A serine in one of the target's helices is a meeting point for the starting nanobody, whose CDR1 and CDR3 both touch it. The target is a membrane-anchored ubiquitin-fold protein from Streptophytina. All structures and outcomes here come from computation, and none has been measured.

Target sequence: MASEDLIQVKFRLADGSDIGPSKYSPTTTVGSLKEMMLSQWPQENGPKTINDLKLINAGKILENDKTLAESRSPVSEVPGGIITMLAVVRPPMPDKNNEKLQDGSPKQTSCPCMIL

Starting nanobody, the first baseline: QVKLEESGGGSVQAGGSLRLSCAASGHTFNILSMGWFRQVPGKEREGVARIVTINGITWYADSVRDRFTISQDNAKNTVYLQMNSLKLEDTAIYYCTLKRRSPSDSSVIEEVWGQGTQVTVSS

This is the structural model for those sequences.
Amino acid sequence: MASEDLIQVKFRLADGSDIGPSKYSPTTTVGSLKEMMLSQWPQENGPKTINDLKLINAGKILENDKTLAESRSPVSEVPGGIITMLAVVRPPMPDKNNEKLQDGSPKQTSCPCMIL
Amino acid sequence: QVKLEESGGGSVQAGGSLRLSCAASGHTFNILSMGWFRQVPGKEREGVARIVTINGITWYADSVRDRFTISQDNAKNTVYLQMNSLKLEDTAIYYCTLKRRSPSDSSVIEEVWGQGTQVTVSS
């Protein structure tokens, strides 16, 4: 595609540092964005799978199978600007065995985050 | 197994330059990126620079931007860190790292570390 069709995206990490900005096709999926971030993560102990990483745009958690175009927020975007997404790494849970002791995680995958 | 061999460390006066090299050998399949971390004794390691193997996209820590340059040699699984205008605060152990897809599970990224090379900047 021509470069004027591309979307500039920057990813803000928890410590305030950024990855990018870089240009992406509007058809790029959120899962693909996560894969690229895994490969270039600048900090020690970065995410190892796409499930370890959450991307947030305009207050909404993005879904892996959605495209960048589907994940945009026209209300929060500036003309010709860079979209800034938050990149949140799931913190390591101290007790992965809580999953075995706790059922009732209807949305949760392998992380029983609530002992309470 | 993948091994990383760093070279090029040493002592230099402030304002000087050094060039670090890191070569990957062994099972070098599925390499996604290579880069450098540094550690001052008593502090956490910090990322310095990284290059994505397939497309050459680079990342730099703010503290080294415009002074350090990472580059790669396509044929040899080797990266270089050119360090110019060195400052006293650049004194650290510099570690080469490599990210790759796990041979046993391609959905998992693993990171391999070199043993480190000392860089000392003196006034």

Numbering runs sequentially along each chain, without an antibody scheme, and every replacement is in the binder. That serine is the target's Ser39, in a helix with Glu35, Leu38 and Gln40. A loop carrying Trp41 to Glu44 follows, and strands nearby present Ser17, Asp18, Ile19 and Ser22.

## Variant 1

Do K99S, V108I and I109E, all in CDR3, push predicted affinity up or down? Far down, and no reliable pose emerges.

In the baseline, the binder's Lys99 rests on target Ser39 and Trp41, Val108 on target Thr49, and Ile109 on target Leu38 and Lys48, with a backbone hydrogen bond to the latter. Serine lacks lysine's reach, and glutamate brings charge beside a leucine. Either could contribute.

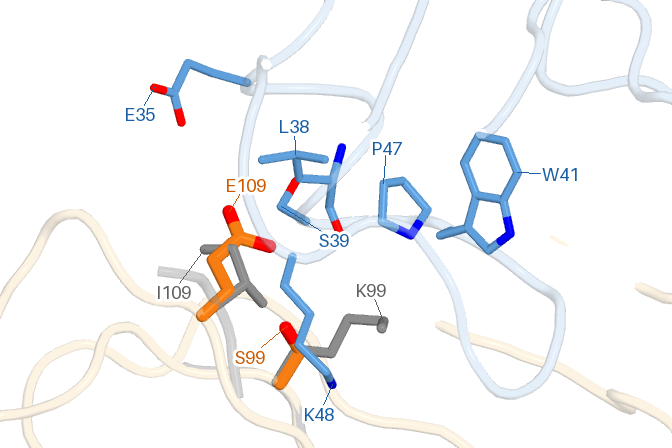
I109E and K99S on the baseline pose near target Leu38, Ser39, Trp41 and Lys48, with old side chains gray, new ones orange and target residues blue. Only one of the repeated predictions is pictured each time, with dashes for its possible hydrogen bonds; only those that persist from model to model count as bonds in the text.

## Variant 2

Would L32E, R50L and S107G strengthen the modelled grip? No, they weaken it.

Position 32 in CDR1 still meets target Ser39, position 50 in CDR2 still meets Gln40, and position 107 in CDR3 still grazes Lys48 and Thr49. The contacts leave the loss unexplained, though leucine may be a poorer neighbor than arginine for a polar glutamine.

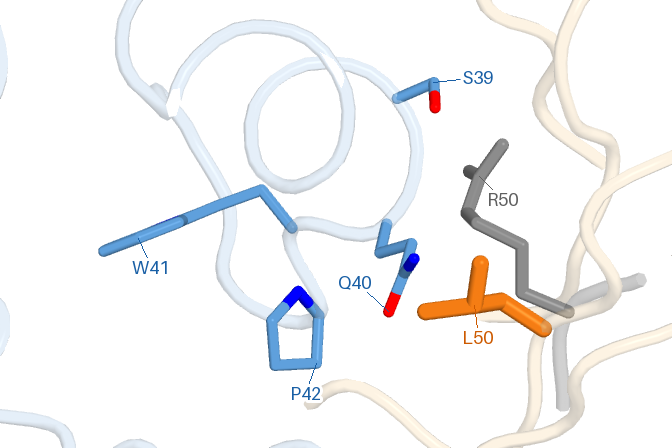
R50L beside target Ser39, Gln40, Trp41 and Pro42.

## Variant 3

Do I54D, K99Y and S104Y weaken predicted binding? Yes, greatly, leaving the binder's placement uncertain.

The binder's Ile54 in CDR2 and Ser104 in CDR3 have no lasting target contact. That puts suspicion on Lys99, whose flexible chain may fit against target Ser39 and Trp41 where a rigid ring cannot.

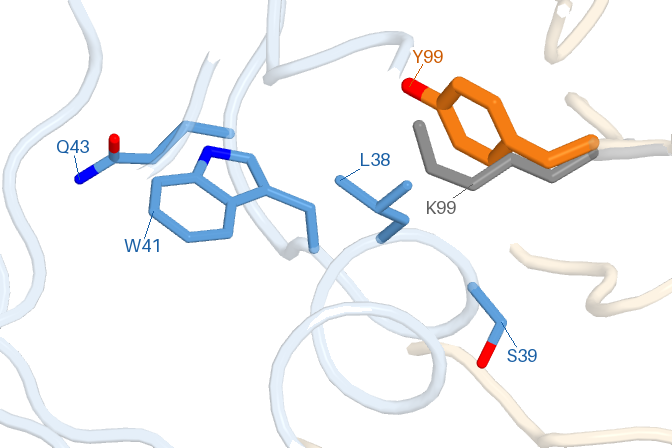
K99Y on the baseline pose, near target Leu38, Ser39 and Trp41.

## Variant 4

Is the variant with S33D and R50K predicted to strengthen or weaken binding? To weaken it sharply, with no dependable pose.

The binder's Ser33 in CDR1 hydrogen-bonds to the backbone of target Ser39, and aspartate cannot normally donate such a bond. Lysine keeps the charge of the binder's Arg50 but lacks its flat end group, which may matter against target Gln40.

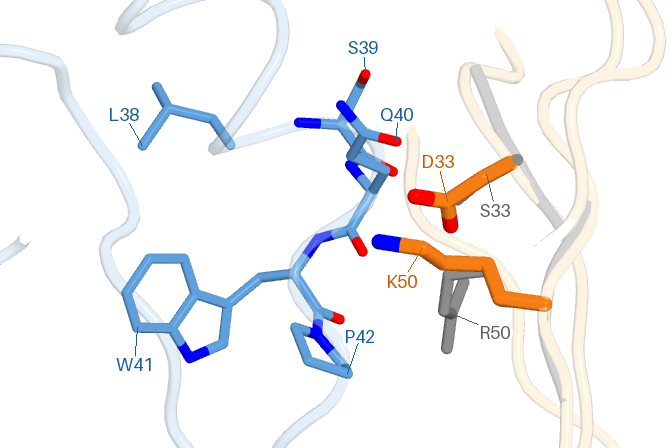
R50K and S33D on the baseline pose, near target Ser39 and Gln40.

## Variant 5

Do S33T and R101W hurt or help predicted binding? They hurt badly, and the complex cannot be placed with confidence.

Tryptophan cannot reproduce the salt bridge from the binder's Arg101, in CDR3, to target Glu35. Threonine keeps the hydroxyl at 33, but its extra methyl might crowd target Ser39. Either could account for the loss.

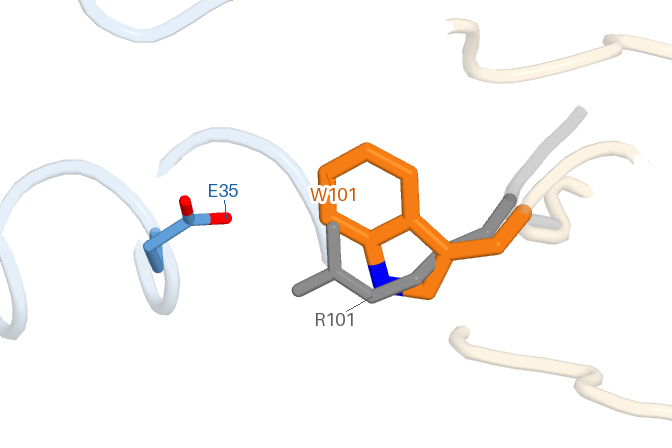
R101W on the baseline pose, near target Glu35.

## Variant 6

With V108E and I109L, would the binder be expected to lose grip? Yes, its grip would loosen.

Glu108 lies against target Thr49 as valine does, and Leu109 retains isoleucine's contacts with target Leu38 and Lys48, backbone bond included. The partners are unchanged, so they offer no explanation.

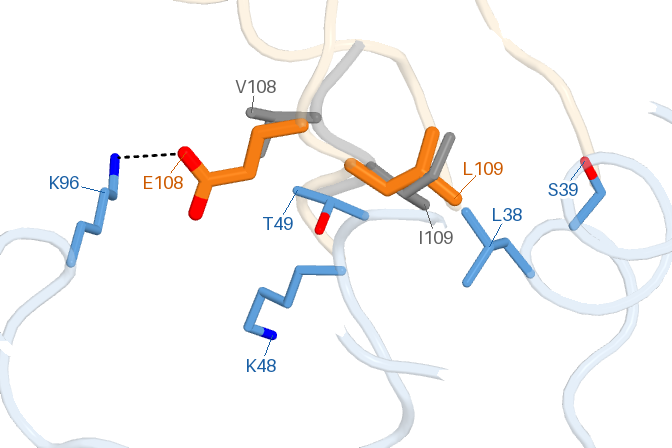
I109L and V108E beside target Leu38, Lys48 and Thr49.

## Variant 7

Do V52R, S107R and I109V move predicted affinity up or down? Down, and the binder adopts a different pose.

In CDR2, Val52 only brushes target Gln40, whereas Arg52 reaches Ser39 and hydrogen-bonds to the backbone of Trp41, Gln43 and Glu44. But Arg107 finds no stable partner, and Val109 gives up target Leu38 and Lys48 for a faint touch on Pro42. The new bonds apparently do not repay the loss of CDR3 contacts.

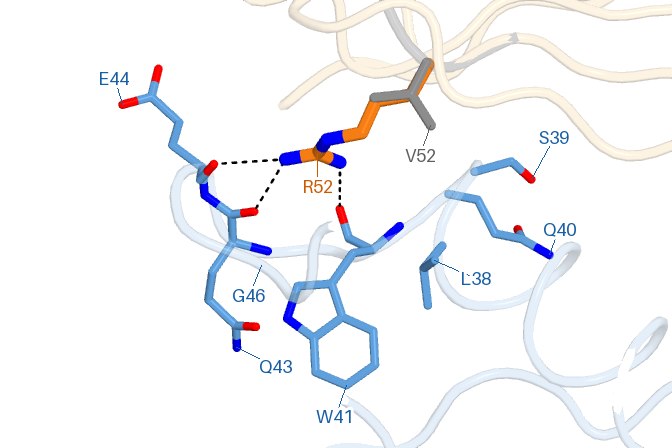
V52R near target Ser39, Trp41, Gln43 and Glu44, with the old binder laid onto the new pose.

## Variant 8

Would K99Y, S107Y and I109V tighten the predicted hold? No, they loosen it severely, and no pose is trustworthy.

Tyrosine again replaces the lysine lying against target Ser39 and Trp41, while valine offers target Leu38 less surface than isoleucine. The binder's Ser107 has little contact to lose. Repeated trouble with K99Y is suggestive, although it comes with other replacements each time.

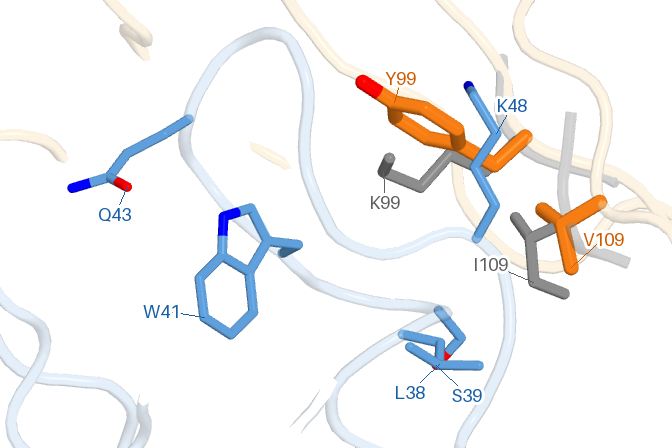
K99Y and I109V on the baseline pose, near target Leu38, Ser39, Trp41 and Lys48.

## Variant 9

Do V52D, I57T and S107N weaken modelled binding? No, they strengthen it, and this variant becomes the baseline.

Asp52 turns valine's glancing contact with target Gln40 into packing and a hydrogen bond. Thr57, in CDR2, loses isoleucine's faint touch on that glutamine, and Asn107 stays at the edge of target Lys48 and Thr49. Giving the glutamine's amide a short polar partner is the likeliest benefit, though it is not tested alone.

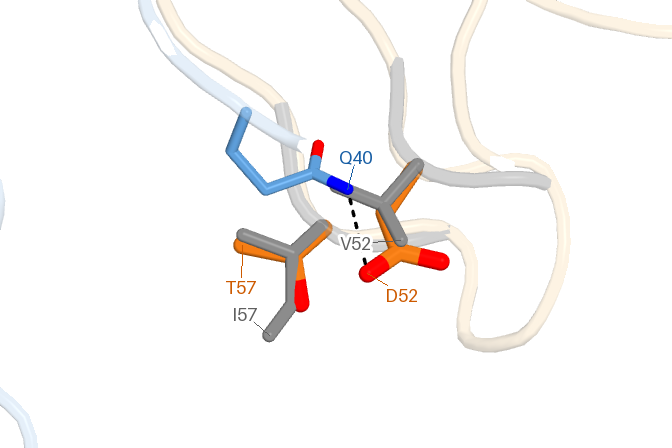
V52D and I57T near target Gln40, with the old binder laid onto the new pose.

## Variant 10

Are I51F and V108Y predicted to strengthen or weaken binding? To weaken it.

Tyr108 settles against target Lys48, which valine only skims in this baseline, and the binder's Lys99 gains a bond to the backbone of target Leu38. However, Phe51 in CDR2 loses isoleucine's slight contact with target Gln40, and the neighboring Asp52 loses its hydrogen bond to that residue. That bond may be worth more than the gains.

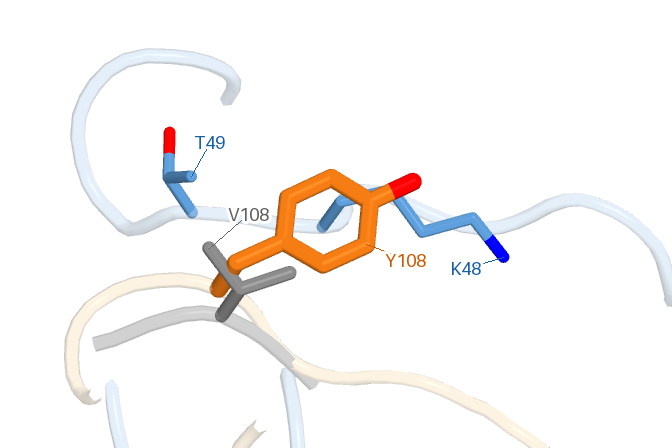
V108Y beside target Lys48 and Thr49.

## Variant 11

Do D52N and I109Y hurt or help predicted binding? They help greatly, and both carry forward into a new baseline.

Asn52 keeps aspartate's packing and hydrogen bond with target Gln40, without the charge. Tyr109 gives up the backbone bond to target Lys48, but lies on Leu38 and Ser39 and hydrogen-bonds to both the side chain and backbone of Glu35. A ring tipped with a hydroxyl seems well suited to this partly polar helix face.

The pose also shifts. The binder's Ser33 now touches target Gln40, and its Thr57 packs against target Ile19 and hydrogen-bonds to Ser22, while framework Arg45 loses its packing against target Glu44. The two replacements share the credit.

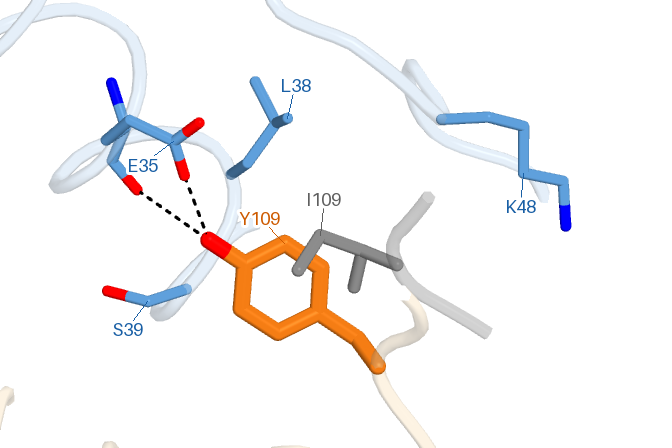
I109Y beside target Glu35, Leu38, Ser39 and Lys48.

## Variant 12

Would S33T and T57A cost the binder grip in the model? Yes, a great deal, with no convincing pose left.

The binder's Thr57 now fits among target Ile19, Ser22 and Gln40. Alanine removes both its hydroxyl, the partner for Ser22, and some packing surface. Threonine at 33 may again be too bulky beside target Ser39 and Gln40.

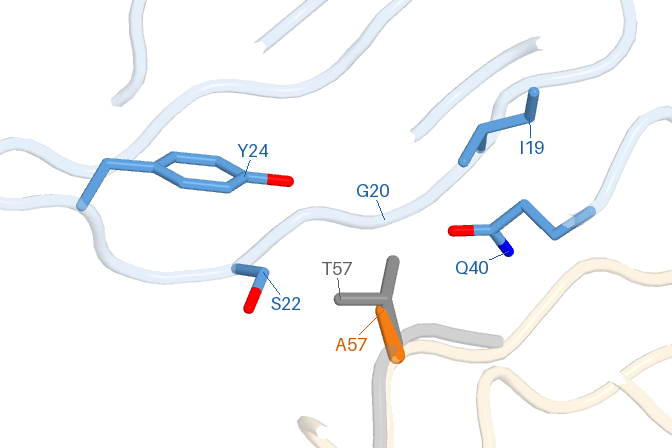
T57A on the baseline pose, near target Ile19, Ser22 and Gln40.

## Variant 13

Do F29S, T57E and Y109I send predicted affinity up or down? Steeply down, with a shift in pose.

Position 29 in CDR1 has no steady target contact either way. Ile109 restores the backbone bond to target Lys48 but forfeits Glu35 and Ser39, and Glu57 merely grazes target Ser22. The binder's Asn52 loses its bond to target Gln40, and its Thr58 loses a backbone bond to target Gly20. Renewed packing by binder Arg45 on target Glu44, and Lys99 on target Trp41, apparently cannot compensate.

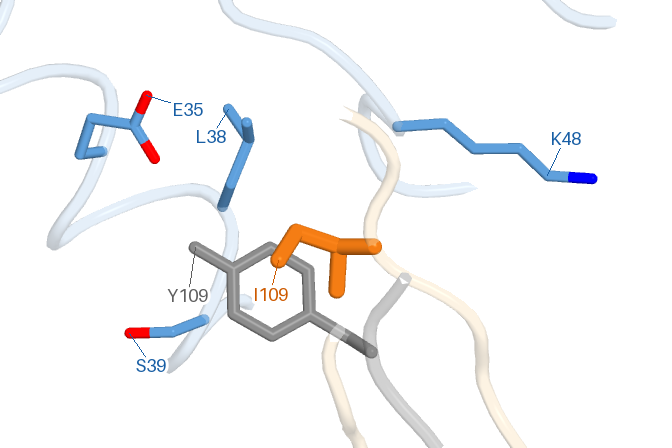
Y109I beside target Glu35, Leu38, Ser39 and Lys48.

## Variant 14

Would N55D and T57N, both in CDR2, strengthen the computed grip? No, they weaken it considerably.

Asp55 loses asparagine's light touch on target Tyr24 and Met36. Asn57 only brushes target Ser22 and Gln40, without threonine's hydrogen bonds or its packing on Ile19, and the bond from binder Thr58 to target Gly20 disappears again. Polarity alone seems insufficient at 57, where threonine's compact, branched shape may matter too.

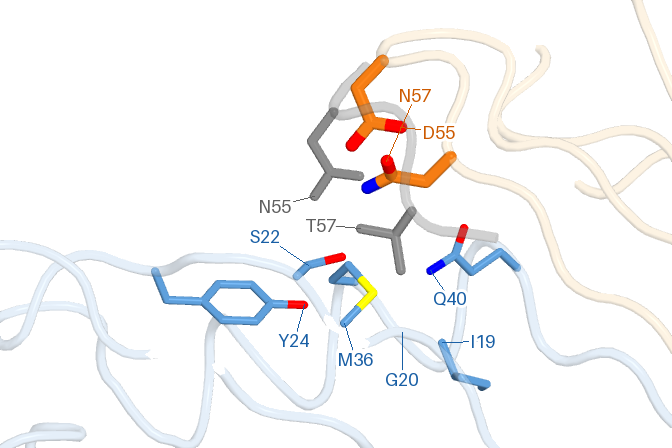
T57N and N55D near target Ile19, Gly20, Ser22, Tyr24, Met36 and Gln40.

## Variant 15

Do L32N and W59K weaken predicted binding? Yes, markedly, and the pose becomes unreliable.

The binder's Trp59 in CDR2 spreads across target Ser17, Asp18, Ile19 and Pro42, and hydrogen-bonds to Ser17. A slender lysine probably cannot cover that surface. Asparagine also replaces the leucine resting on target Ser39, so the cause may be shared.

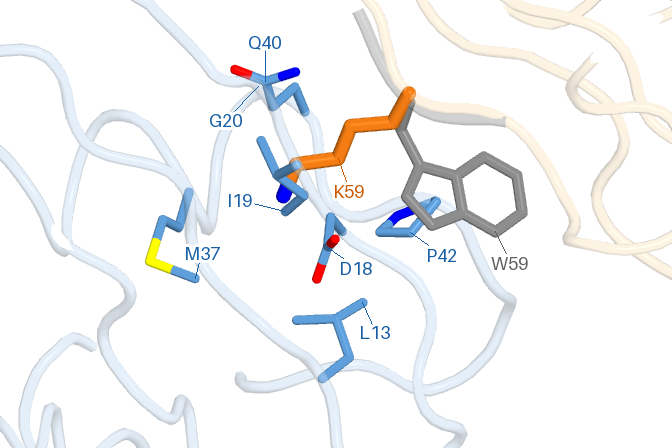
W59K on the baseline pose, near target Asp18, Ile19 and Pro42.

## Variant 16

Is the variant with S33R and Y109N expected to bind more or less strongly? Much less strongly, with no secure placement.

Arginine is probably too large for serine's position against target Ser39 and Gln40. Asparagine can form hydrogen bonds, but probably lacks the length to cover target Leu38 and Ser39 while reaching Glu35 as tyrosine does.

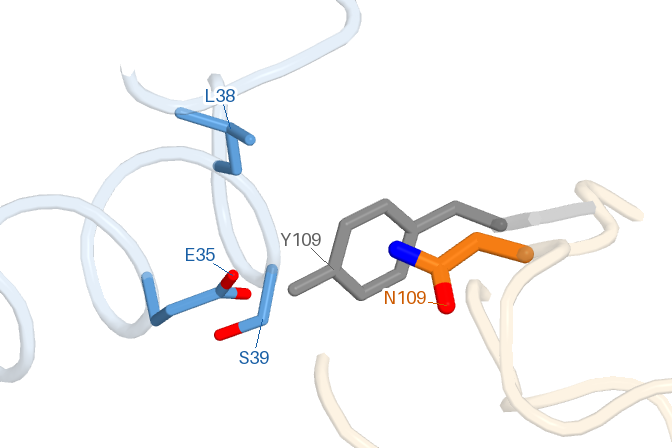
Y109N on the baseline pose, near target Glu35, Leu38 and Ser39.

## Variant 17

Do L32S, R50N and K99T hurt or help modelled binding? They hurt heavily, and no credible pose remains.

Each shortens a side chain facing the target helix. The binder's Leu32 touches target Ser39, its Arg50 touches Gln40, and its Lys99 touches Ser39 and bonds to the backbone of Leu38. Lost reach is a plausible common cause.

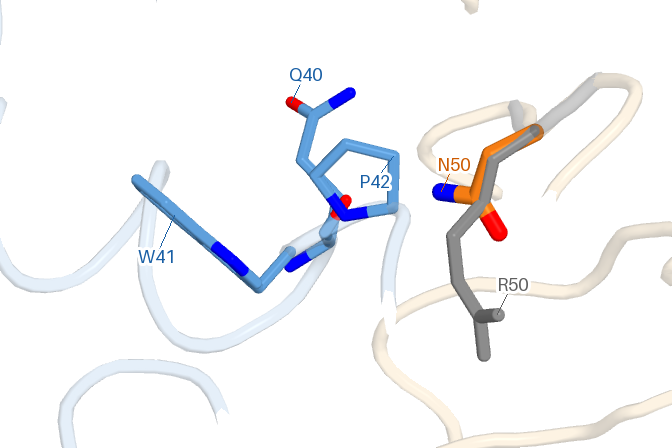
R50N on the baseline pose, near target Gln40, Trp41 and Pro42.

## What this target wants

The best design is variant 11, which carries V52N, I57T, S107N and I109Y relative to the start. It is predicted to bind far better, and its modelled interface is confident.

Its sequence: QVKLEESGGGSVQAGGSLRLSCAASGHTFNILSMGWFRQVPGKEREGVARINTINGTTWYADSVRDRFTISQDNAKNTVYLQMNSLKLEDTAIYYCTLKRRSPSDSNVYEEVWGQGTQVTVSS

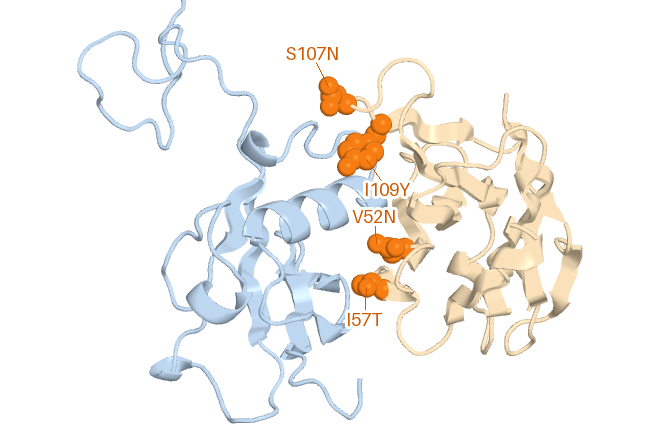
The final complex, with the target pale blue, the binder pale orange and side chains that differ from the start as orange spheres.

On the target's helix, the predictions favor a tyrosine at binder position 109, covering Leu38 and Ser39 and bonding to Glu35, with binder Arg101 supplying a salt bridge. They favor a short polar side chain at 52 for target Gln40, a small serine at 33 for the backbone of target Ser39, and the reach of binder Leu32, Arg50 and Lys99.

Along the target's strands, they favor threonine at 57, bonding to Ser22 and packing on Ile19, and a broad tryptophan at 59 spanning Ser17 to Ile19 and Pro42. The binder's framework Phe37, Arg45, Gly47 and Trp113, never varied here, hold the target's loop at Gln43 and Glu44.

The predictions discourage enlarging binder position 33, shortening 32, 50 or 99, placing a ring at 99, removing the charge at 101, or giving up Thr57, Trp59 or Tyr109. Because replacements always come in groups, these preferences are inferences. Extra contacts are also best judged by what they displace: the variants with Arg52 and Tyr108 both gain some, lose others and are predicted to bind less well.